# Tuning an antibody against a YtxH domain-containing protein

The starting design is an antibody Fv, a pair of heavy-chain and light-chain variable domains, modelled against the helices of a YtxH domain-containing protein from Alistipes.

Target: MNKEKINAGIDRMAKEAKETMNLLSDKIDRATRCGNEKAARIKRSAKAGLRRTTDAVQETVDRTAERIRDKLSE

Starting design: VH: QVQLVQSGAEVKKPGASVKVSCKAFGYNFLLYDIHWVRQAPGQGLEWVGWIFPFFGDTRYAQKFQGRVTMTRDTSISTAYMELSRLRSDDTAVYYCARPRGFPFNAFASWGQGTMVTVSS VL: DIQMTQSPSSVSASVGDRVTIACQASQYIILNLNWYQQRPGKAPQLLIYATLLLASGVPSRFSGSGSGTDFTLTINSLQPEDFATYYCQQSYTDPYTFGGGTKLEIK

Folding the sequences together gives this model.
Amino acid sequence: MNKEKINAGIDRMAKEAKETMNLLSDKIDRATRCGNEKAARIKRSAKAGLRRTTDAVQETVDRTAERIRDKLSE
Amino acid sequence: QVQLVQSGAEVKKPGASVKVSCKAFGYNFLLYDIHWVRQAPGQGLEWVGWIFPFFGDTRYAQKFQGRVTMTRDTSISTAYMELSRLRSDDTAVYYCARPRGFPFNAFASWGQGTMVTVSS
Amino acid sequence: DIQMTQSPSSVSASVGDRVTIACQASQYIILNLNWYQQRPGKAPQLLIYATLLLASGVPSRFSGSGSGTDFTLTINSLQPEDFATYYCQQSYTDPYTFGGGTKLEIK
């Protein structure tokens, strides 16, 4: 297997994950633009959940990428 | 264009085993899970398990643990699901599916399905 | 395991109608809810992922909403090609369980 193609594939996966989280953040922002107190509370709760998800996704991508790259170095 | 192509329909007797293949095209086979999902006639969808082709590691739904084995051949970009000690209630269409990737592992691409019929 | 409860099990509707389908998870799954459409004799196709995001090529008349345990798929201005079965699925943790399905039939 070509190391360059694998590394490019990993970079693409990380970029797509980031883009997905950005799209979801934008969707939440648009959905809560009504401006009332209930909408603000829902937005804060959704953003907190999104932040935890983003951190978990980033950590998973980094760990998986490291495992694959270590295997390629053998 | 991501494409998953499965092996043909199978008719088996109770107690036998079946091995279904899923050949992947249009993406790097090593970097995405392959999930298996089955659907009995007239019924809903049931998740069976996944395999990650790079390392070959797997996870199976508890009801299939001990009867299902998922493998792959990376040289031909093909995943396999083998189900043993078949019963009549294993009659179903078996699908392979690939998630879109992180996050949210939604199944964006599906094989055409393989009908497995278990009858005496 | 997380159980997914879908309602109703079937809906009879006309072209142009607005249809809503509910899905409830047995525990909190944040936004990890996907929707699929399945036409008779065909494999499922992804409609919506992450509760809110339309899959590539899916018309804007489809939308998803909810969070936590309660989720809704909405089809605005129903078209003839929308008569199919719809499944929700949680992707929070394996086993990645599906709802029982909702069959949408022409009235």

Residues are numbered sequentially along each chain, not by an antibody scheme. The interface is mostly hydrophobic. Heavy-chain Leu31 in CDR-H1 lies near the target's N-terminus, while Phe54 and Phe55 in CDR-H2 cover target Ile68 and Lys71. In CDR-H3, Phe102, Pro103 and Phe104 span two stretches of the target, Met13 to Leu24 and Thr53 to Val61. The light chain gathers mainly around target Leu24. All structures and changes in binding described here come from computation, not experiment.

1. What does heavy-chain Leu31Tyr do? It is predicted to destabilize the complex. The leucine rests against target Ile6, Gly9 and Met13, whereas the tyrosine variant cannot be placed reliably. A bulky ring may fit this patch poorly, but there are no dependable new contacts to confirm that. The starting design remains the running best.

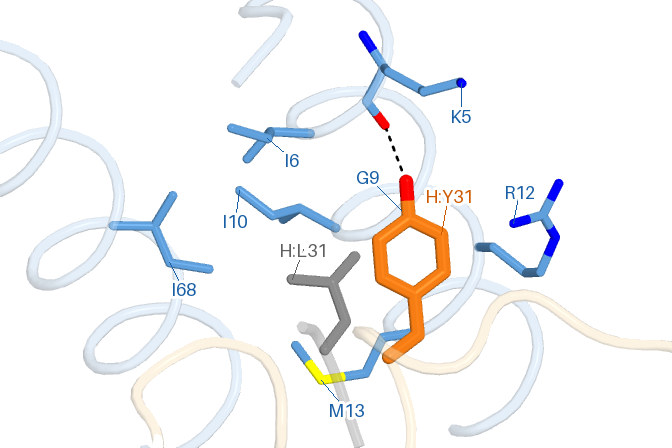
Heavy-chain Leu31Tyr, with the old side chain in gray, the new one in orange and target residues including Ile6, Gly9 and Met13 in blue. Each close-up shows one of several predicted models, with close polar atoms joined by dashes; the text follows the consensus of the predictions, so the two can differ.

2. How do heavy-chain Phe102Trp and light-chain Leu31Tyr fare together? The pair is predicted to stabilize the complex, and both mutations enter the running best. The tryptophan keeps target Met13 and Val61 and exchanges Thr60 for Thr64, while the tyrosine keeps target Leu24 and adds Ile28. Heavy-chain Phe52 and Phe54 also gain target Ile68 and Leu72, respectively. The larger side chains plausibly bury more hydrophobic surface, though this trial cannot divide the credit.

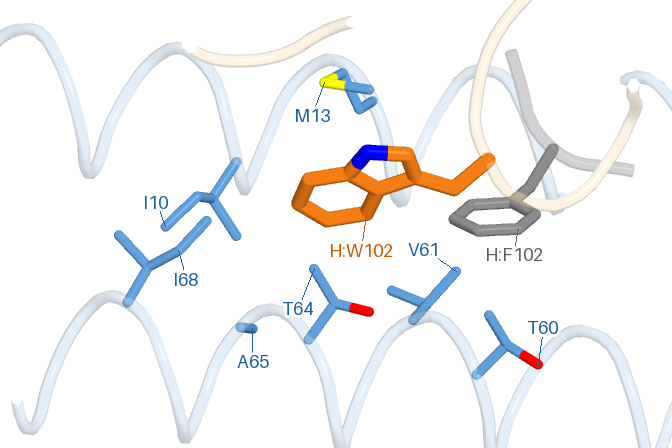
Heavy-chain Phe102Trp among target Met13, Thr60, Val61 and Thr64.

3. What happens with heavy-chain Leu31Asp? This variant is expected to be a much weaker binder and is dropped. It has no trustworthy modelled position to compare with leucine's place beside target Ile6, Gly9 and Met13. Burying a charge against that nonpolar surface is probably costly. Together with the tyrosine result, this suggests that both shape and hydrophobicity matter here.

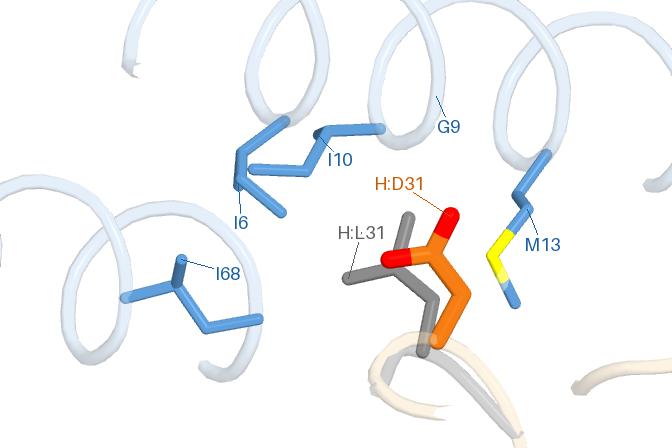
Heavy-chain Leu31Asp laid onto the earlier design's pose, near target Ile6, Gly9 and Met13.

4. What comes of adding a hydroxyl through heavy-chain Phe54Tyr? The mutation is predicted to destabilize the complex greatly, so phenylalanine stays. Its ring touches both ends of the target, at Met1 and Ile6 and at Ile68, Lys71 and Leu72. The tyrosine's placement is uncertain, but this largely nonpolar site may offer a hydroxyl neither room nor a hydrogen-bond partner.

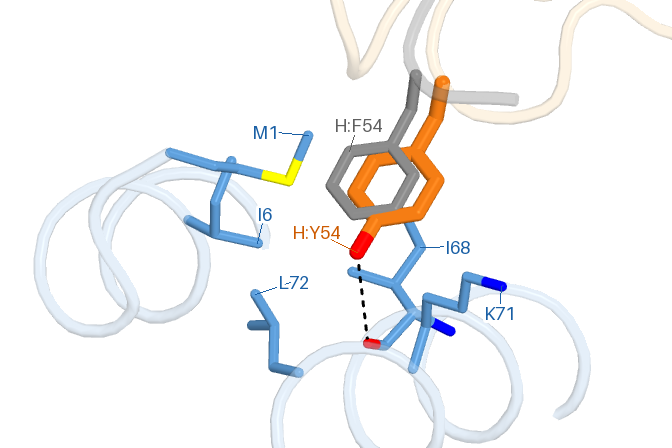
Heavy-chain Phe54Tyr with target Met1, Ile6, Ile68, Lys71 and Leu72.

5. How does the framework mutation light-chain Tyr49Asn turn out? A weaker binder is expected, and the running best is unchanged. The tyrosine only grazes target Thr20, and the asparagine variant has no reliable pose, so the contacts explain little. The ring might help support the neighboring loops.

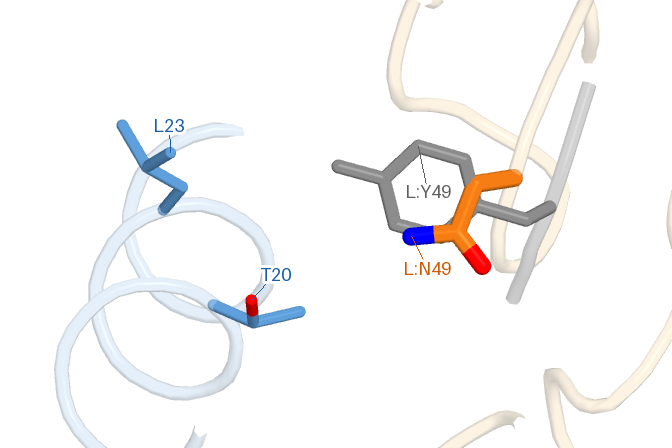
Light-chain Tyr49Asn beside target Thr20 and Leu23.

6. What is the effect of heavy-chain Phe104Leu? Predicted stability is about the same, and the mutation is not kept. Phenylalanine meets target Thr20 and Met21, while leucine retains only Thr20. Elsewhere, heavy-chain Phe52 picks up target Thr64 and light-chain Ile30 picks up target Arg52, which may offset the loss.

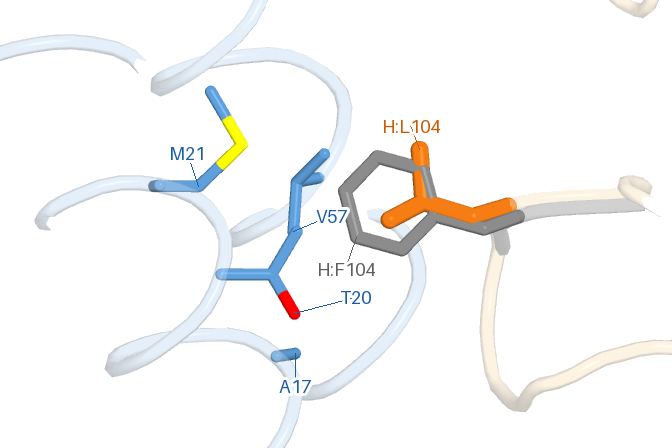
Heavy-chain Phe104Leu near target Ala17, Thr20, Met21 and Val57.

7. What about light-chain Asn32Phe in CDR-L1? The variant is expected to be a stronger binder and becomes the running best. Asparagine makes no lasting contact with the target, but phenylalanine reaches target Thr53. Heavy-chain Leu30 also gains target Ile6, and light-chain Tyr31 gains target Gly49. The ring probably fills unused space, with threonine's methyl group offering a nonpolar surface to lean on.

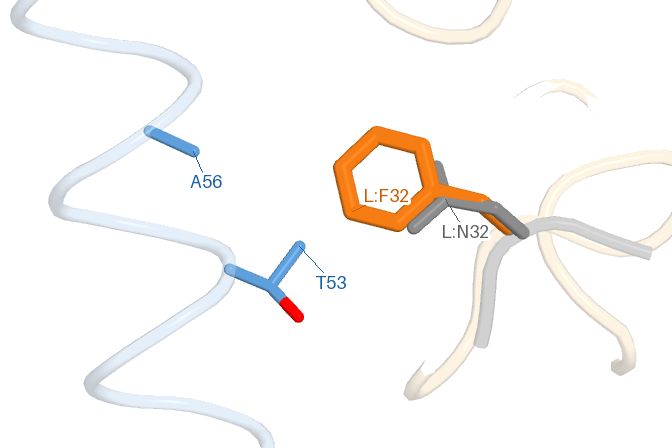
Light-chain Asn32Phe beside target Thr53 and Ala56.

8. What follows from light-chain Tyr31Leu, a return to the starting residue? The reversal is predicted to destabilize the complex, so tyrosine is retained. Tyrosine now spans target Leu24, Ile28, Gly49 and Leu50, whereas leucine reaches only Leu24. Heavy-chain Phe52 also loses target Ile68. This isolates one mutation from trial 2 and suggests that the tyrosine helps in its own right, probably by bridging two helical stretches.

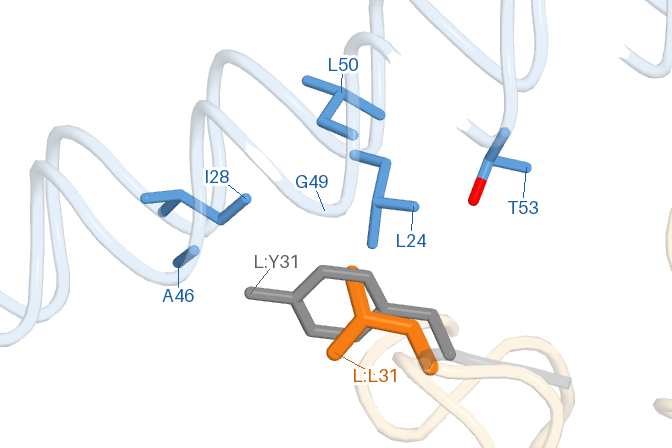
Light-chain Tyr31Leu among target Leu24, Ile28, Gly49 and Leu50.

9. What does removing a hydroxyl through light-chain Tyr92Phe do? It is predicted to stabilize the complex and joins the running best. Neither residue at this CDR-L3 position touches the target consistently, so the contacts do not explain the gain. An indirect effect on loop packing is one possibility.

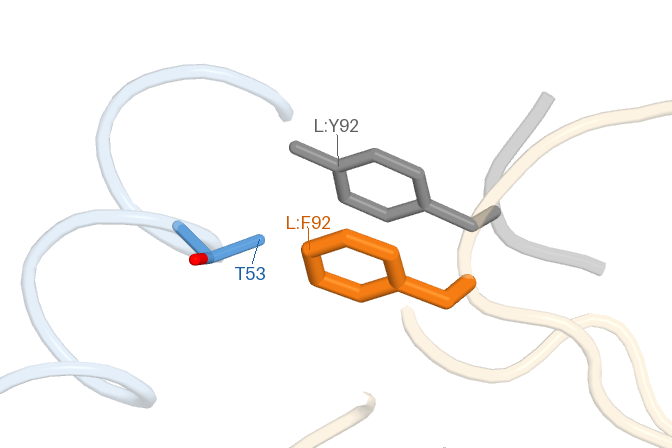
Light-chain Tyr92Phe with target Thr53.

10. How does CDR-H3 respond to heavy-chain Pro103Ala? A much stronger binder is expected, and the mutation is carried forward. Although the proline touches the target in the starting design, it has no persistent contact in the running best. Alanine settles against target Val57, and heavy-chain Arg100 gains a salt bridge to target Glu16. Proline's ring restricts the backbone, so removing it may let the loop seat itself better.

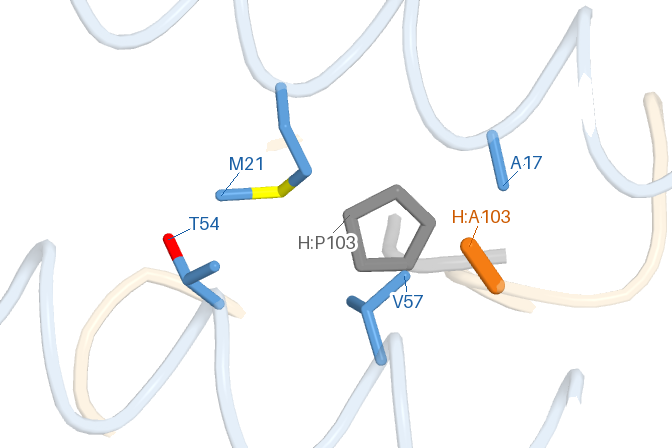
Heavy-chain Pro103Ala near target Ala17, Met21, Thr54 and Val57.

11. What happens when light-chain Phe32Ile swaps a ring for a branched side chain? The swap is predicted to destabilize the complex and is set aside. Phenylalanine by now covers target Thr53, Ala56 and Val57, while isoleucine merely brushes Thr53. Light-chain Tyr31 also loses its hydrogen bond to the backbone of target Ala46. With both asparagine and isoleucine falling short, the position seems to need the ring's reach as well as its hydrophobicity.

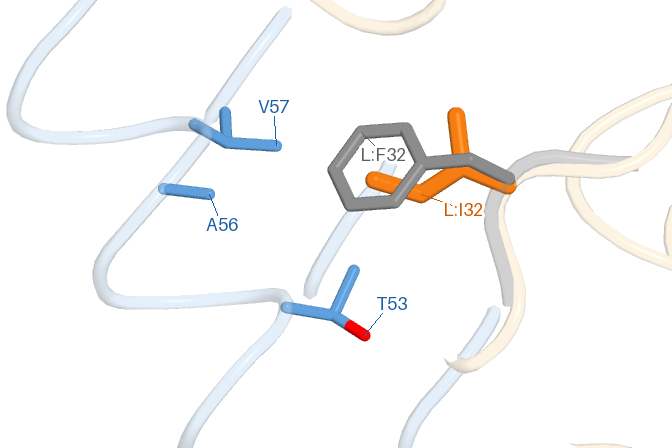
Light-chain Phe32Ile beside target Thr53, Ala56 and Val57.

12. Where does light-chain Ile30Met lead? The variant is expected to be a comparable binder, and isoleucine stays. Isoleucine contacts target Gly49, Arg52 and Thr53, but methionine holds only Arg52, and light-chain Ala50 loses target Leu24. The contacts do not show why these losses carry no clear cost.

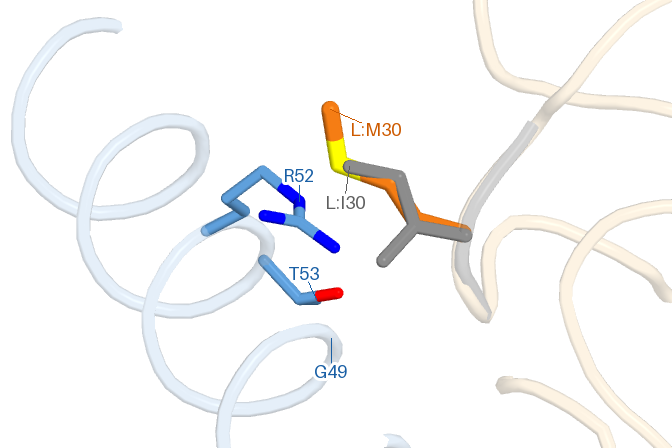
Light-chain Ile30Met with target Gly49, Arg52 and Thr53.

13. What do heavy-chain Trp102His and Phe104Ile do in combination? They are predicted to destabilize the complex, and neither is kept. Tryptophan lies across target Ile10, Met13, Val61, Thr64, Ala65 and Ile68, while histidine keeps only Met13 and adds a backbone hydrogen bond to target Glu16. Phenylalanine covers target Thr20, Met21, Thr53 and Val57, but isoleucine just skims Thr20 and Val57. Heavy-chain Leu30 and Ala103 gain contacts as heavy-chain Tyr32 and light-chain Tyr49 lose them. Reduced hydrophobic packing is the likely cause, though neither mutation can be singled out.

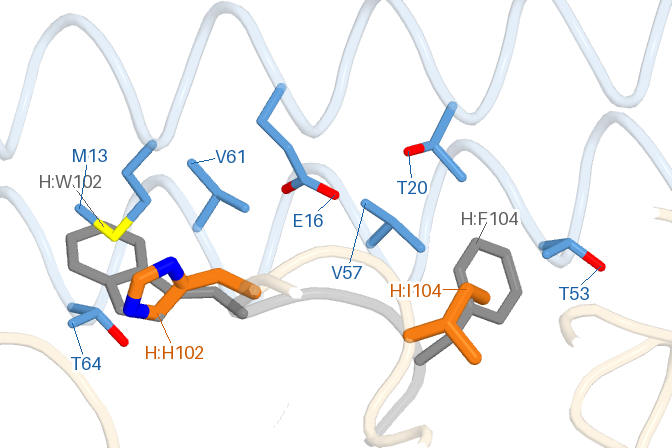
Heavy-chain Trp102His and Phe104Ile among target Met13, Glu16, Thr20, Val57 and Val61.

14. How does light-chain Tyr28Phe fare? It is predicted to leave stability essentially unchanged, so the running best stands. Both rings rest against target Arg52, which suggests that the hydroxyl contributes little here.

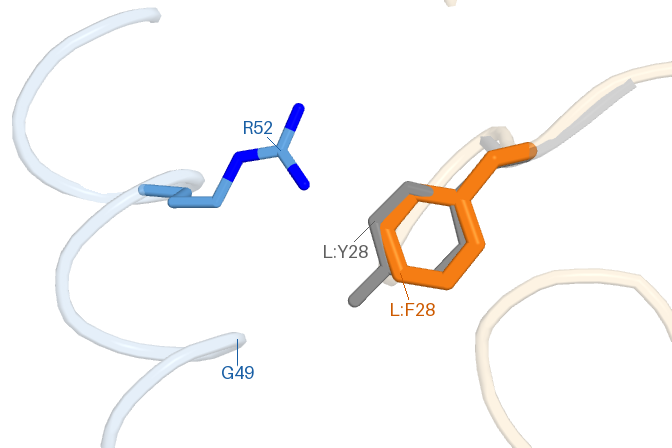
Light-chain Tyr28Phe beside target Gly49 and Arg52.

15. What results from pairing heavy-chain Asn28Phe with light-chain Leu53Met? A binder of similar strength is expected, and the pair is not adopted. Asparagine lightly touches target Lys5 and Ile6, whereas phenylalanine lies against both and reaches Gly9. Methionine keeps leucine's contacts with target Leu23 and Leu24 and adds Lys27. Heavy-chain Leu31 and Ala103 also gain contacts, but light-chain Tyr31 loses target Leu24 and light-chain Tyr49 loses target Thr20. The gains and losses may cancel.

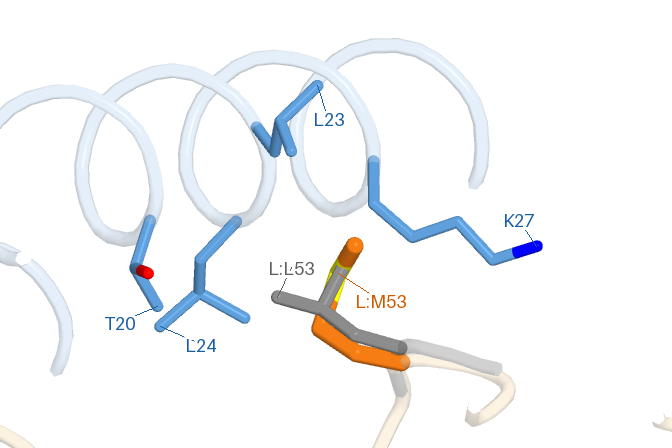
Light-chain Leu53Met near target Leu23, Leu24 and Lys27.

The overall best is the design from trial 10, which is expected to be a much stronger binder than the start and has a confidently modelled interface. It carries heavy-chain Phe102Trp and Pro103Ala, along with light-chain Leu31Tyr, Asn32Phe and Tyr92Phe.

Final design: VH: QVQLVQSGAEVKKPGASVKVSCKAFGYNFLLYDIHWVRQAPGQGLEWVGWIFPFFGDTRYAQKFQGRVTMTRDTSISTAYMELSRLRSDDTAVYYCARPRGWAFNAFASWGQGTMVTVSS VL: DIQMTQSPSSVSASVGDRVTIACQASQYIIYFLNWYQQRPGKAPQLLIYATLLLASGVPSRFSGSGSGTDFTLTINSLQPEDFATYYCQQSFTDPYTFGGGTKLEIK

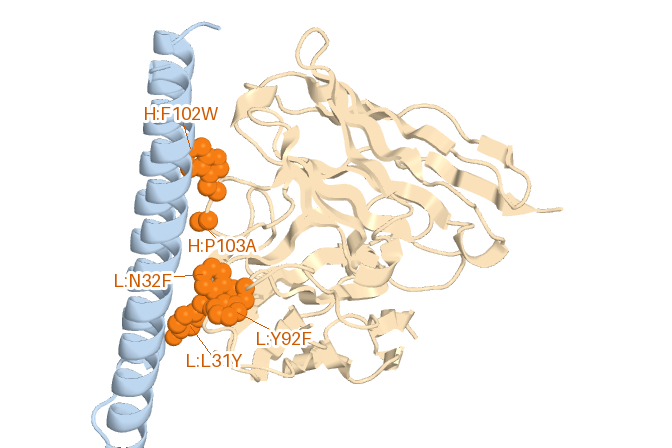
The whole final complex, with the target in pale blue, the binder in pale orange and side chains that differ from the start as orange spheres.

For this target, the predictions favor aromatic side chains laid across the nonpolar faces of its helices. Heavy-chain Trp102 bridges the target's Met13 and Val61 regions, and heavy-chain Phe52, Phe54 and Phe55 surround target Ile68. Light-chain Tyr31 links target Leu24 and Ile28 to Gly49 and Leu50, while light-chain Phe32 covers target Thr53, Ala56 and Val57. Salt bridges complete the modelled interface, from heavy-chain Arg100 to target Glu16 and from heavy-chain Asp57 to target Arg67.

The predictions also strongly favor a small alanine over proline at heavy-chain 103 and, for unclear reasons, prefer phenylalanine to tyrosine at light-chain 92. They tolerate leucine at heavy-chain 104, phenylalanine at light-chain 28 and methionine at light-chain 30. They argue against replacing heavy-chain Leu31 with tyrosine or especially aspartate, adding a hydroxyl to heavy-chain Phe54, shrinking heavy-chain 102 and 104 together, or giving up the rings at light-chain 31, 32 and 49.